The target was ThiamineS protein from Bacillota.

Target sequence: MPGLRPKGEVTAMARIELRAFGPLMKIFSHRGWPFPLHVEIAPGDTPGTLLKRLEIPEEQVEVVFVNGRVEKMSHPLQDGDRVAFVPPGIPSIHRVMLGFYGKKQ

Starting nanobody, numbered sequentially along the chain: QVQLQESGGGLVEAGGSLRLSCLGSGLTVSDFYMGWFRQAPGKEREFVASIDLSGRFTNYADSVKGRFTISRDNAKNTVYLQMSSLKPEDTAVYYCAGLPSLDSAVWGQGTQVTVSS

Structure prediction before any mutation:
């Protein structure tokens, strides 16, 4: 039964791109993080577990986008996801709702 | 299939109160960043109030802070705007909106609020 395979096989690391807006970008610059930040994730990781691991207080994030969609903090993350954290009180969300960012140039 | 329906608008005297309701059908409002906007005749549609998915964060336009309160009742799939100390300047069509993604929003058809002096 124990015909276990050696664990020498390199497992491809799952990763996401992380962006932040407004005051949250100061966390990136203070910590010397590139923008966007590429973050390794494990099965079961969510925006909520990611915030905890990155030591970003959850109360500093009002909205999460994953691949351009509004998602809950419990949304399962997958390899290649594009994640954006939006802090409270950012007028840009209200402008997105009004269509301002869809009207380029 | 997805719809937002506002109700509760009407004619009210200055200093009065109204509560607007926004009922979702074909969507679960607790999954959306929700907001109220308004448009007065001859003006652009402007932000009034917003509430995040959990109800933990609310935002208000400066012109309504302290007078208006946004809230949600997820069991009723409804978002509310409680308006108090109404002024003639608050006269507008009020729209409920939900944000499912960065490049789109879902809008209701609006409800008229008229504040007489």
């Amino acid at each position: 039964m124990p015909g276990l395979r050696p664990k020498g096989e390199v497992t491809a690391m799952a990763r996401i791109e992380l962006r932040a807006f407004g005051p949250l970008m100061k966390i990136f610059s203070h910590r010397g993080w590139p923008f966007p930040l590429h973050v390794e994730i494990a099965p079961g990781d969510t925006p909520g577990t990611l915030l905890k691991r990155l030591e970003i207080p959850e109360e500093q994030v009002e909205v999460v986008f994953v691949n351009g969609r509004v998602e809950k903090m419990s949304h399962p993350l997958q390899d290649g996801d594009r994640v954006a954290f939006v802090p409270p009180g950012i007028p840009s969300i209200h402008r997105v709702m009004l269509g301002f960012y869809g009207k380029k140039q | 299939q997805v719809q937002l329906q506002e109700s509760g608008g009407g004619l009210v005297e200055a200093g009065g109160s109204l509560r607007l309701s926004c009922l979702g059908s074909g969507l679960t409002v607790s999954d959306f960043y929700m907001g109220w906007f308004r448009q007065a005749p001859g003006k652009e549609r402007e932000f009034v109030a917003s509430i995040d998915l959990s109800g933990r964060f609310t935002n208000y336009a400066d012109s309504v802070k302290g007078r208006f309160t946004i809230s949600r009742d997820n069991a009723k799939n409804t978002v509310y705007l409680q308006m108090s100390s109404l002024k003639p300047e608050d006269t507008a069509v009020y729209y409920c909106a939900g944000l499912p993604s960065l490049d789109s929003a879902v809008w209701g058809q609006g409800t008229q609020v008229t504040v007489s002096s």

All structures and binding outcomes described here were predicted by computation, and none was measured.

## Variant 1: D52Y

The first replacement put tyrosine in place of binder D52, a CDR2 residue that lay against the target's E62. Predicted affinity fell far below that of the starting design, which remained the incumbent. The variant could not be placed on the target with confidence, so no new contacts could be assigned. An aromatic ring may have been too large for the space beside E62.

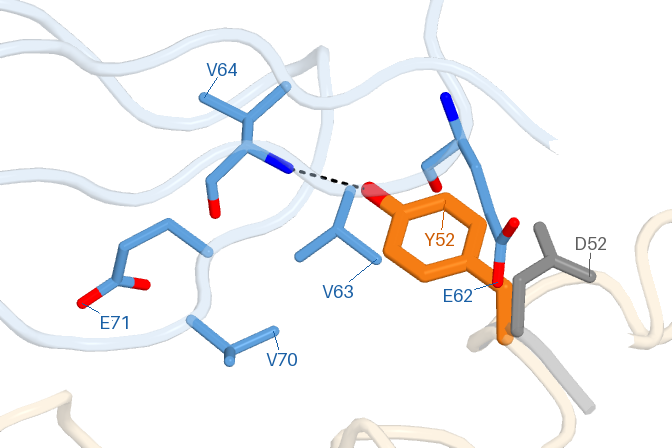
D52Y near target E62, V63, V64, V70 and E71, with the old side chain in gray, the new one in orange and target residues in blue. Here and below, any dashes link polar atoms that lie close in one sampled model; some don't hold up in repeat predictions, and the text doesn't count them.

## Variant 2: P100L

In CDR3, binder P100 formed a backbone-to-backbone hydrogen bond with target V70. With P100L the modelled interface improved, and this variant became the incumbent. Leucine kept the bond and added no contact of its own. Elsewhere, binder Y33 and N59 settled against target H94, and binder A105 reached target F100. Removing the proline ring may have let the loop seat itself more comfortably, an indirect effect that the contacts could not establish.

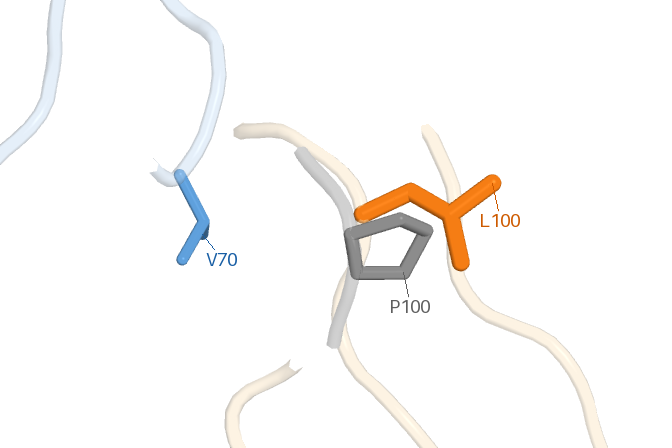
P100L beside target V70.

## Variant 3: F57L

Binder F57 in CDR2, whose ring rested against target E59, V61, E62 and P88, was changed to leucine. The variant scored far below the incumbent and yielded no reliable binding geometry. A flat aromatic ring can cover both a proline and the aliphatic stems of glutamates, and the smaller, branched leucine probably could not span this patch.

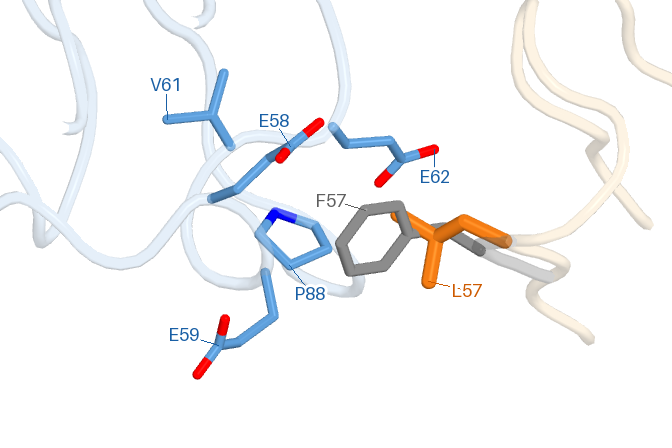
F57L among target E58, E59, V61, E62 and P88.

## Variant 4: L99F

L99F enlarged a CDR3 side chain that nestled among the target's hydrophobic F65, V70 and M97. The replacement was predicted to impair binding severely. Phenylalanine retained only M97, while binder Y33 lost its hydrogen bond and packing with target H94, and binder R45 parted from target Y101. The site apparently selected for shape as well as hydrophobicity, with the rigid ring fitting poorly enough to disturb its neighbours.

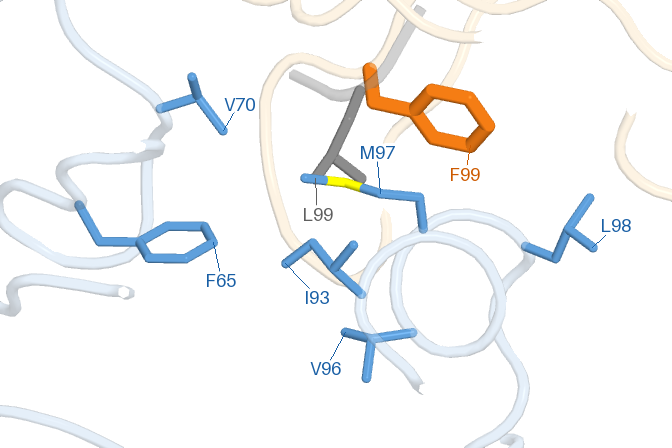
L99F with target F65, V70, I93, V96, M97 and L98.

## Variant 5: D52N

Binder D52, which only grazed target E62 in the incumbent, was replaced by its amide counterpart, asparagine. Predicted affinity rose, and D52N was carried forward alongside P100L. N52 lay against E62 and hydrogen-bonded to its backbone, although binder N59 lost its packing with target H94. The likely advantage was that asparagine removed a negative charge beside a glutamate and supplied a hydrogen bond donor, without the bulk of the tyrosine tried earlier.

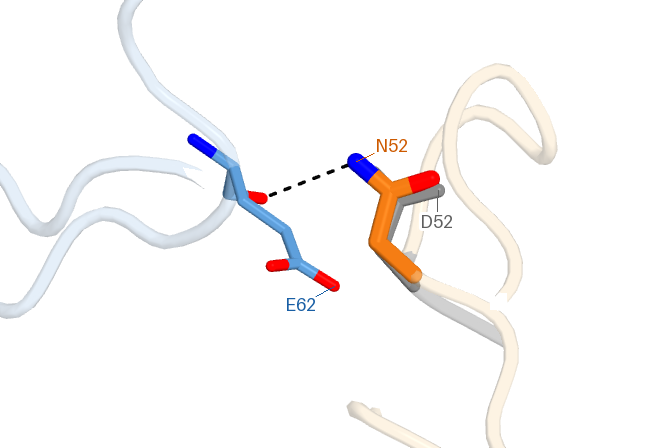
D52N beside target E62.

## Variant 6: D31G

D31G removed the side chain of a CDR1 aspartate that formed a salt bridge with target K72. The modelled interface deteriorated sharply. Glycine made only a faint contact with target V70, and the salt bridge was gone. That charge pair probably anchored CDR1, though the added flexibility of glycine could also have contributed.

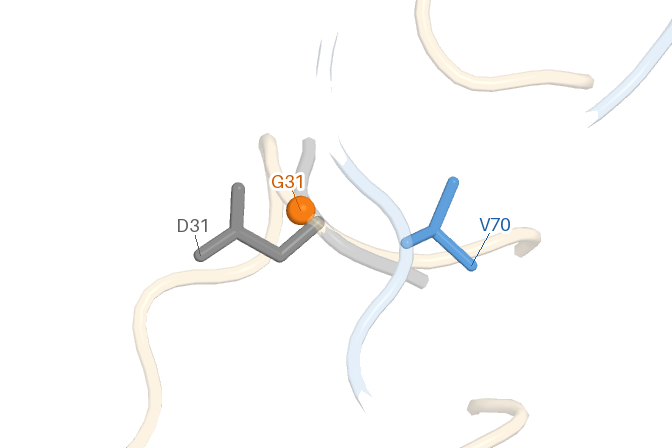
D31G near target V70, with the old binder superimposed on the new pose.

## Variant 7: F32I, N52D and A97R

This variant combined F32I in CDR1, N52D in CDR2 and A97R in CDR3. Binder F32 had brushed target V70, N52 had bonded to the backbone of target E62, and A97 had lightly touched target M97. Together the replacements scored far below the incumbent.

Neither I32 nor R97 held a stable contact, and D52 lay against E62 without the hydrogen bond. Binder Y33 and S50 both lost their bonds to target H94, and binder F37 left target M97. Restoring aspartate undid an earlier gain and probably cost something, but the large loss could not be assigned to any one replacement.

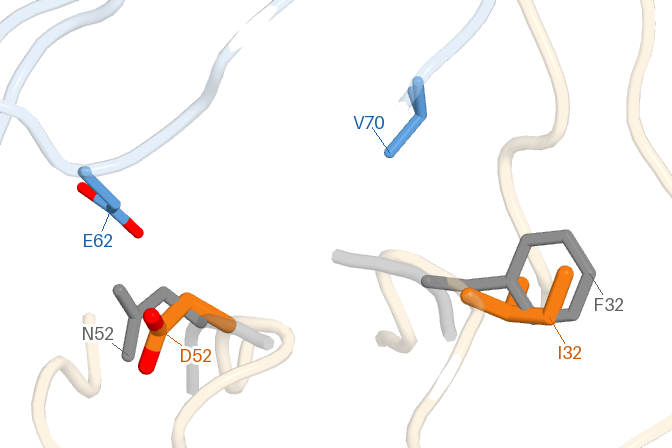
N52D and F32I with target E62 and V70.

## Variant 8: R56Q, L99F and L102P

R56Q altered a CDR2 arginine that formed a salt bridge with target E58. It came with L99F, at the leucine among target F65, V70 and M97, and L102P, at a CDR3 leucine that touched target F65 and G68 and bonded to the G68 backbone. Predicted affinity fell steeply.

Q56 merely skimmed target E59, F99 again kept only M97, and P102 moved over to target V96 and F100. The bonds from binder Y33 and S50 to target H94 disappeared, as did the contact of binder R45 with target L98. Proline has no backbone NH to donate, which may explain the lost bond to G68. Since L99F had been very damaging alone, the cost of the other replacements remained uncertain.

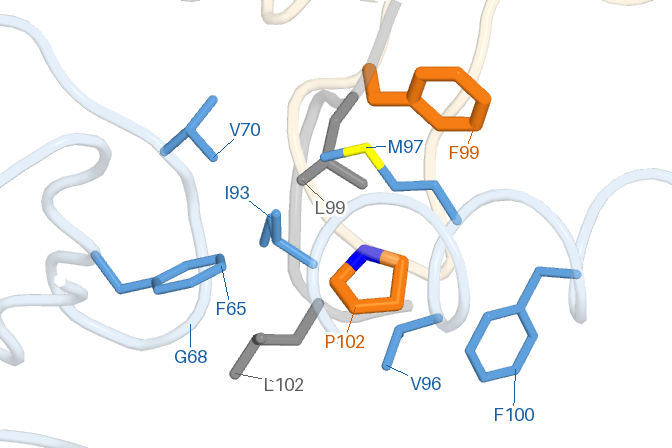
L102P and L99F with target F65, G68, V70, I93, V96, M97 and F100.

## Variant 9: S50L

Binder S50 in CDR2, a hydrogen bond partner of target H94, became leucine. Binding was predicted to be much weaker. L50 could not make that bond and had only marginal contact with target M97. Binder F37 gained a contact with H94, but Y33 lost both its bond to H94 and its packing with M97, and F57 lost target V61. A small polar residue seemed to suit this spot, where a larger one could disrupt the arrangement around the histidine.

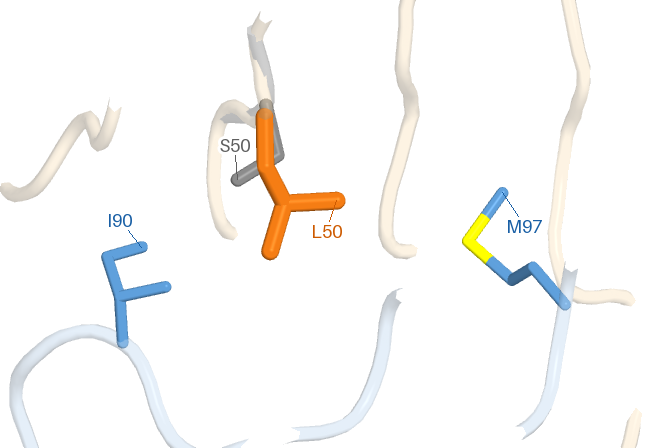
S50L near target I90 and M97, with the old binder superimposed on the new pose.

## Variant 10: F32Y, D103Y and A105T

F32Y in CDR1 was tried with D103Y and A105T in CDR3. Binder F32 had only brushed target V70, and neither D103 nor A105 had a persistent contact in the incumbent. The variant scored above the incumbent and took its place, so all three replacements were kept.

Y32 remained at the fringe of V70. Y103 rested against target Y101, while T105 touched target M97 and hydrogen-bonded to its backbone. Binder L99 also gained target V96, and binder L102 gained target Y101. The benefit plausibly came from extending CDR3's coverage of the M97 helix and the loop beyond it, although no replacement was tested separately.

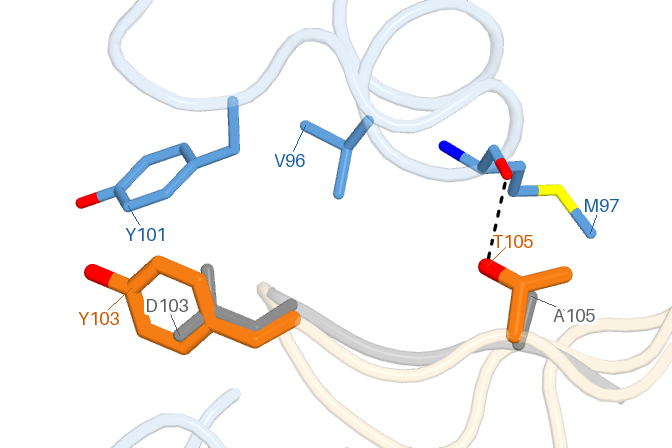
A105T and D103Y with target V96, M97 and Y101.

## Variant 11: F57I, L100F and S101D

F57I changed the binder ring lying against target E59, E62 and P88. Alongside it, L100F changed the residue bonded through its backbone to target V70, and S101D changed a serine touching target R69. The modelled interface deteriorated markedly.

I57 kept E62 and P88 but lost E59. Binder F100 preserved the backbone bond and touched R69, and binder D101 touched R69 without forming a salt bridge. Binder L53 gained target E71, whereas L102 and Y103 both lost target Y101. The result agreed with the earlier preference for a ring at position 57, but the CDR3 changes could equally have been responsible.

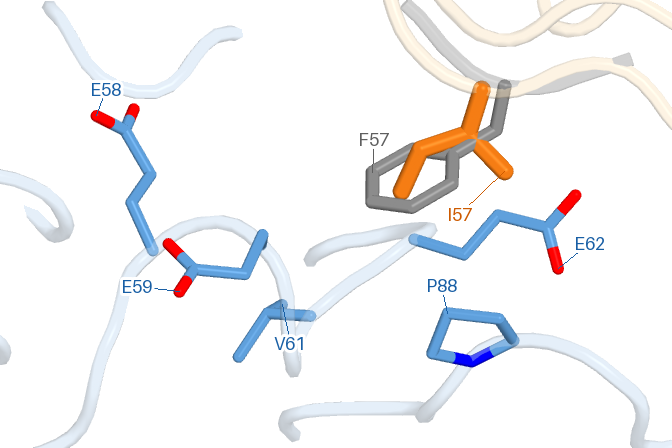
F57I among target E58, E59, V61, E62 and P88.

## Variant 12: Y33L, L53V and L102E

Y33L replaced a CDR1 tyrosine that hydrogen-bonded to target E62 and H94 and also lay against V63, I93 and M97. L53V shortened a CDR2 leucine touching target V70 and K72, and L102E put a charge on the residue next to target F65, G68 and Y101. The combination was predicted to impair binding greatly.

L33 kept most of the packing but neither hydrogen bond, and V53 lost V70. E102 retained F65 and the bond to G68, and gained a salt bridge with target R19. Binder F47 picked up target I90 and Y103 traded target Y101 for G102, while binder R45 lost target L98. The new salt bridge evidently did not offset the losses, among which the tyrosine's hydrogen bonds were a plausible but unisolated cause.

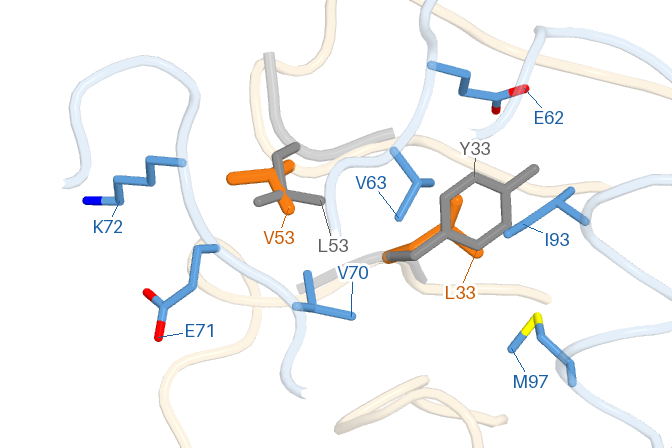
Y33L and L53V with target E62, V63, V70, E71, K72, I93 and M97.

## Variant 13: L100R

Binder L100, which engaged target V70 through its backbone, was replaced with arginine. Predicted affinity fell. R100 kept the backbone bond, added a further hydrogen bond to the V70 backbone and formed a salt bridge with target E71. It also pressed against the like-charged target R69, while binder S101 lost R69 and binder L102 lost target Y101. Repulsion and the displaced loop contacts may have outweighed the added polar interactions.

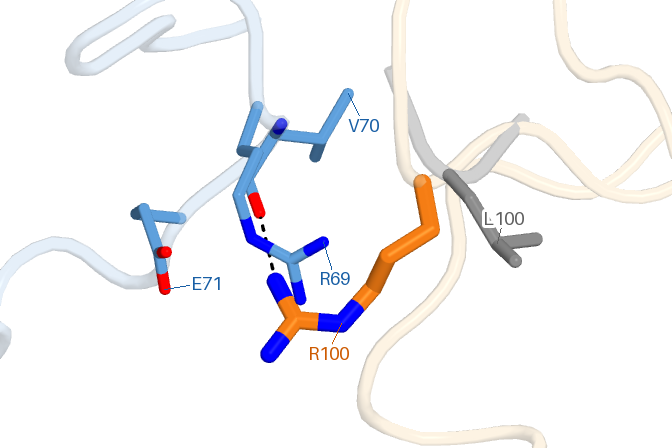
L100R with target R69, V70 and E71.

## Variant 14: A97E

A97E introduced a glutamate at the base of CDR3, where alanine had just reached target M97. The variant scored far below the incumbent. E97 touched and hydrogen-bonded to target H94, but the whole pose shifted. Binder F47, L53 and L99 gained target P91, E71 and H94 respectively, while Y33 lost M97 and F37 lost both M97 and L98. A long, charged side chain probably fitted badly beside this hydrophobic helix face, a reading also consistent with the variant containing A97R.

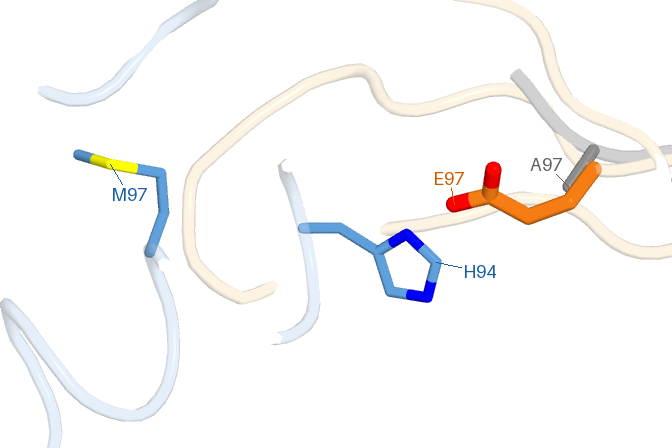
A97E beside target H94 and M97.

## Variant 15: N59H

Histidine was substituted for binder N59, a CDR2 residue hydrogen-bonded to target E62. The predicted affinity was essentially unchanged, and the incumbent kept its asparagine. H59 preserved the bond and added some packing against E62. The position seemed to accept either side chain, perhaps because both can donate a hydrogen bond to the glutamate.

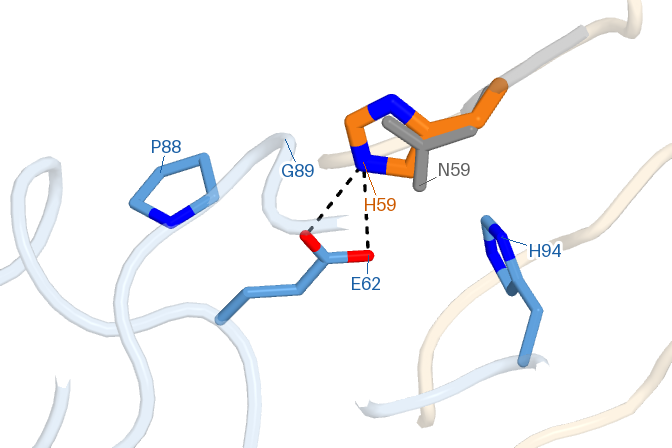
N59H with target E62, P88, G89 and H94.

## Variant 16: S50Q

S50Q placed a longer polar side chain at the binder serine that bonded to target H94. The modelled interface deteriorated severely. Q50 hydrogen-bonded to both the side chain and the backbone of H94, yet binder N59 lost its bond to target E62. As leucine had also fared badly here, polarity alone did not appear sufficient, and the small size of serine probably mattered too.

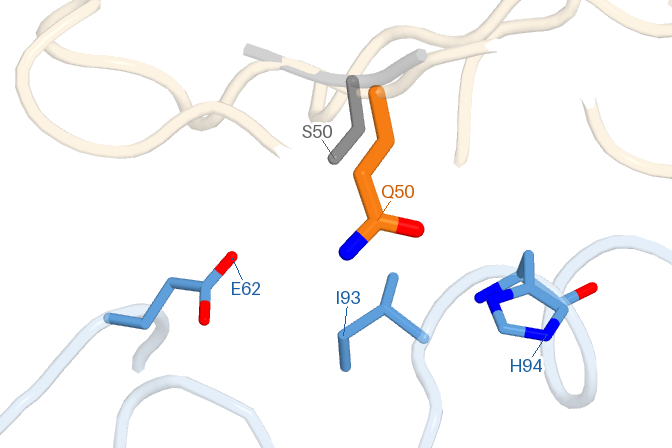
S50Q with target E62, I93 and H94.

## The final design and the target's preferences

The best design overall was variant 10, carrying F32Y, D52N, P100L, D103Y and A105T. It scored far above the starting nanobody, and its interface was predicted with confidence.

Final sequence: QVQLQESGGGLVEAGGSLRLSCLGSGLTVSDYYMGWFRQAPGKEREFVASINLSGRFTNYADSVKGRFTISRDNAKNTVYLQMSSLKPEDTAVYYCAGLLSLYSTVWGQGTQVTVSS

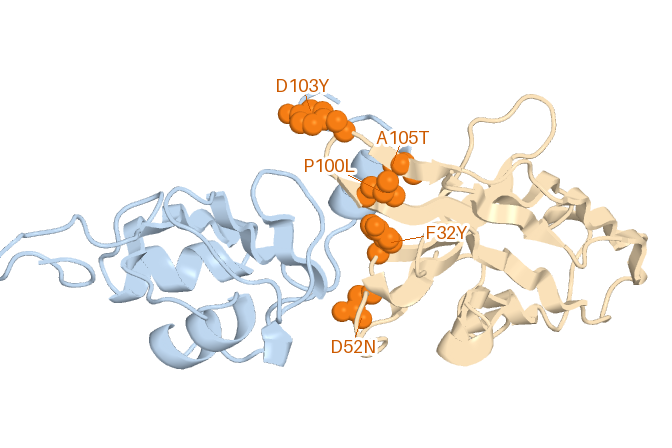
The whole final complex, with the target in pale blue, the binder in pale orange and the side chains that differ from the start as orange spheres.

The predictions favored a network of hydrogen bonds around target E62 and H94, with binder Y33 bridging the two. They favored a small serine at binder position 50, a neutral asparagine at 52, and either asparagine or histidine at 59. On the flanks, they favored an aromatic F57 against target P88 and the neighbouring glutamates, and an acidic D31 paired with target K72.

The target's hydrophobic surface at F65, V70, V96, M97 and L98 was best matched by leucine at binder position 99, supported by L53, L102 and the framework residues F37, R45 and W107. CDR3 held target G68 and V70 through backbone bonds, with leucine preferred to proline or arginine at position 100. Y103 and T105, favored as part of a combination, extended the contact to target Y101 and M97.

The models disfavored extra bulk at binder positions 50, 52 and 99, a long charged residue at 97, and loss of the ring at 57 or the acid at 31. A new salt bridge or hydrogen bond was not enough to raise predicted affinity when it came at the expense of contacts already in place.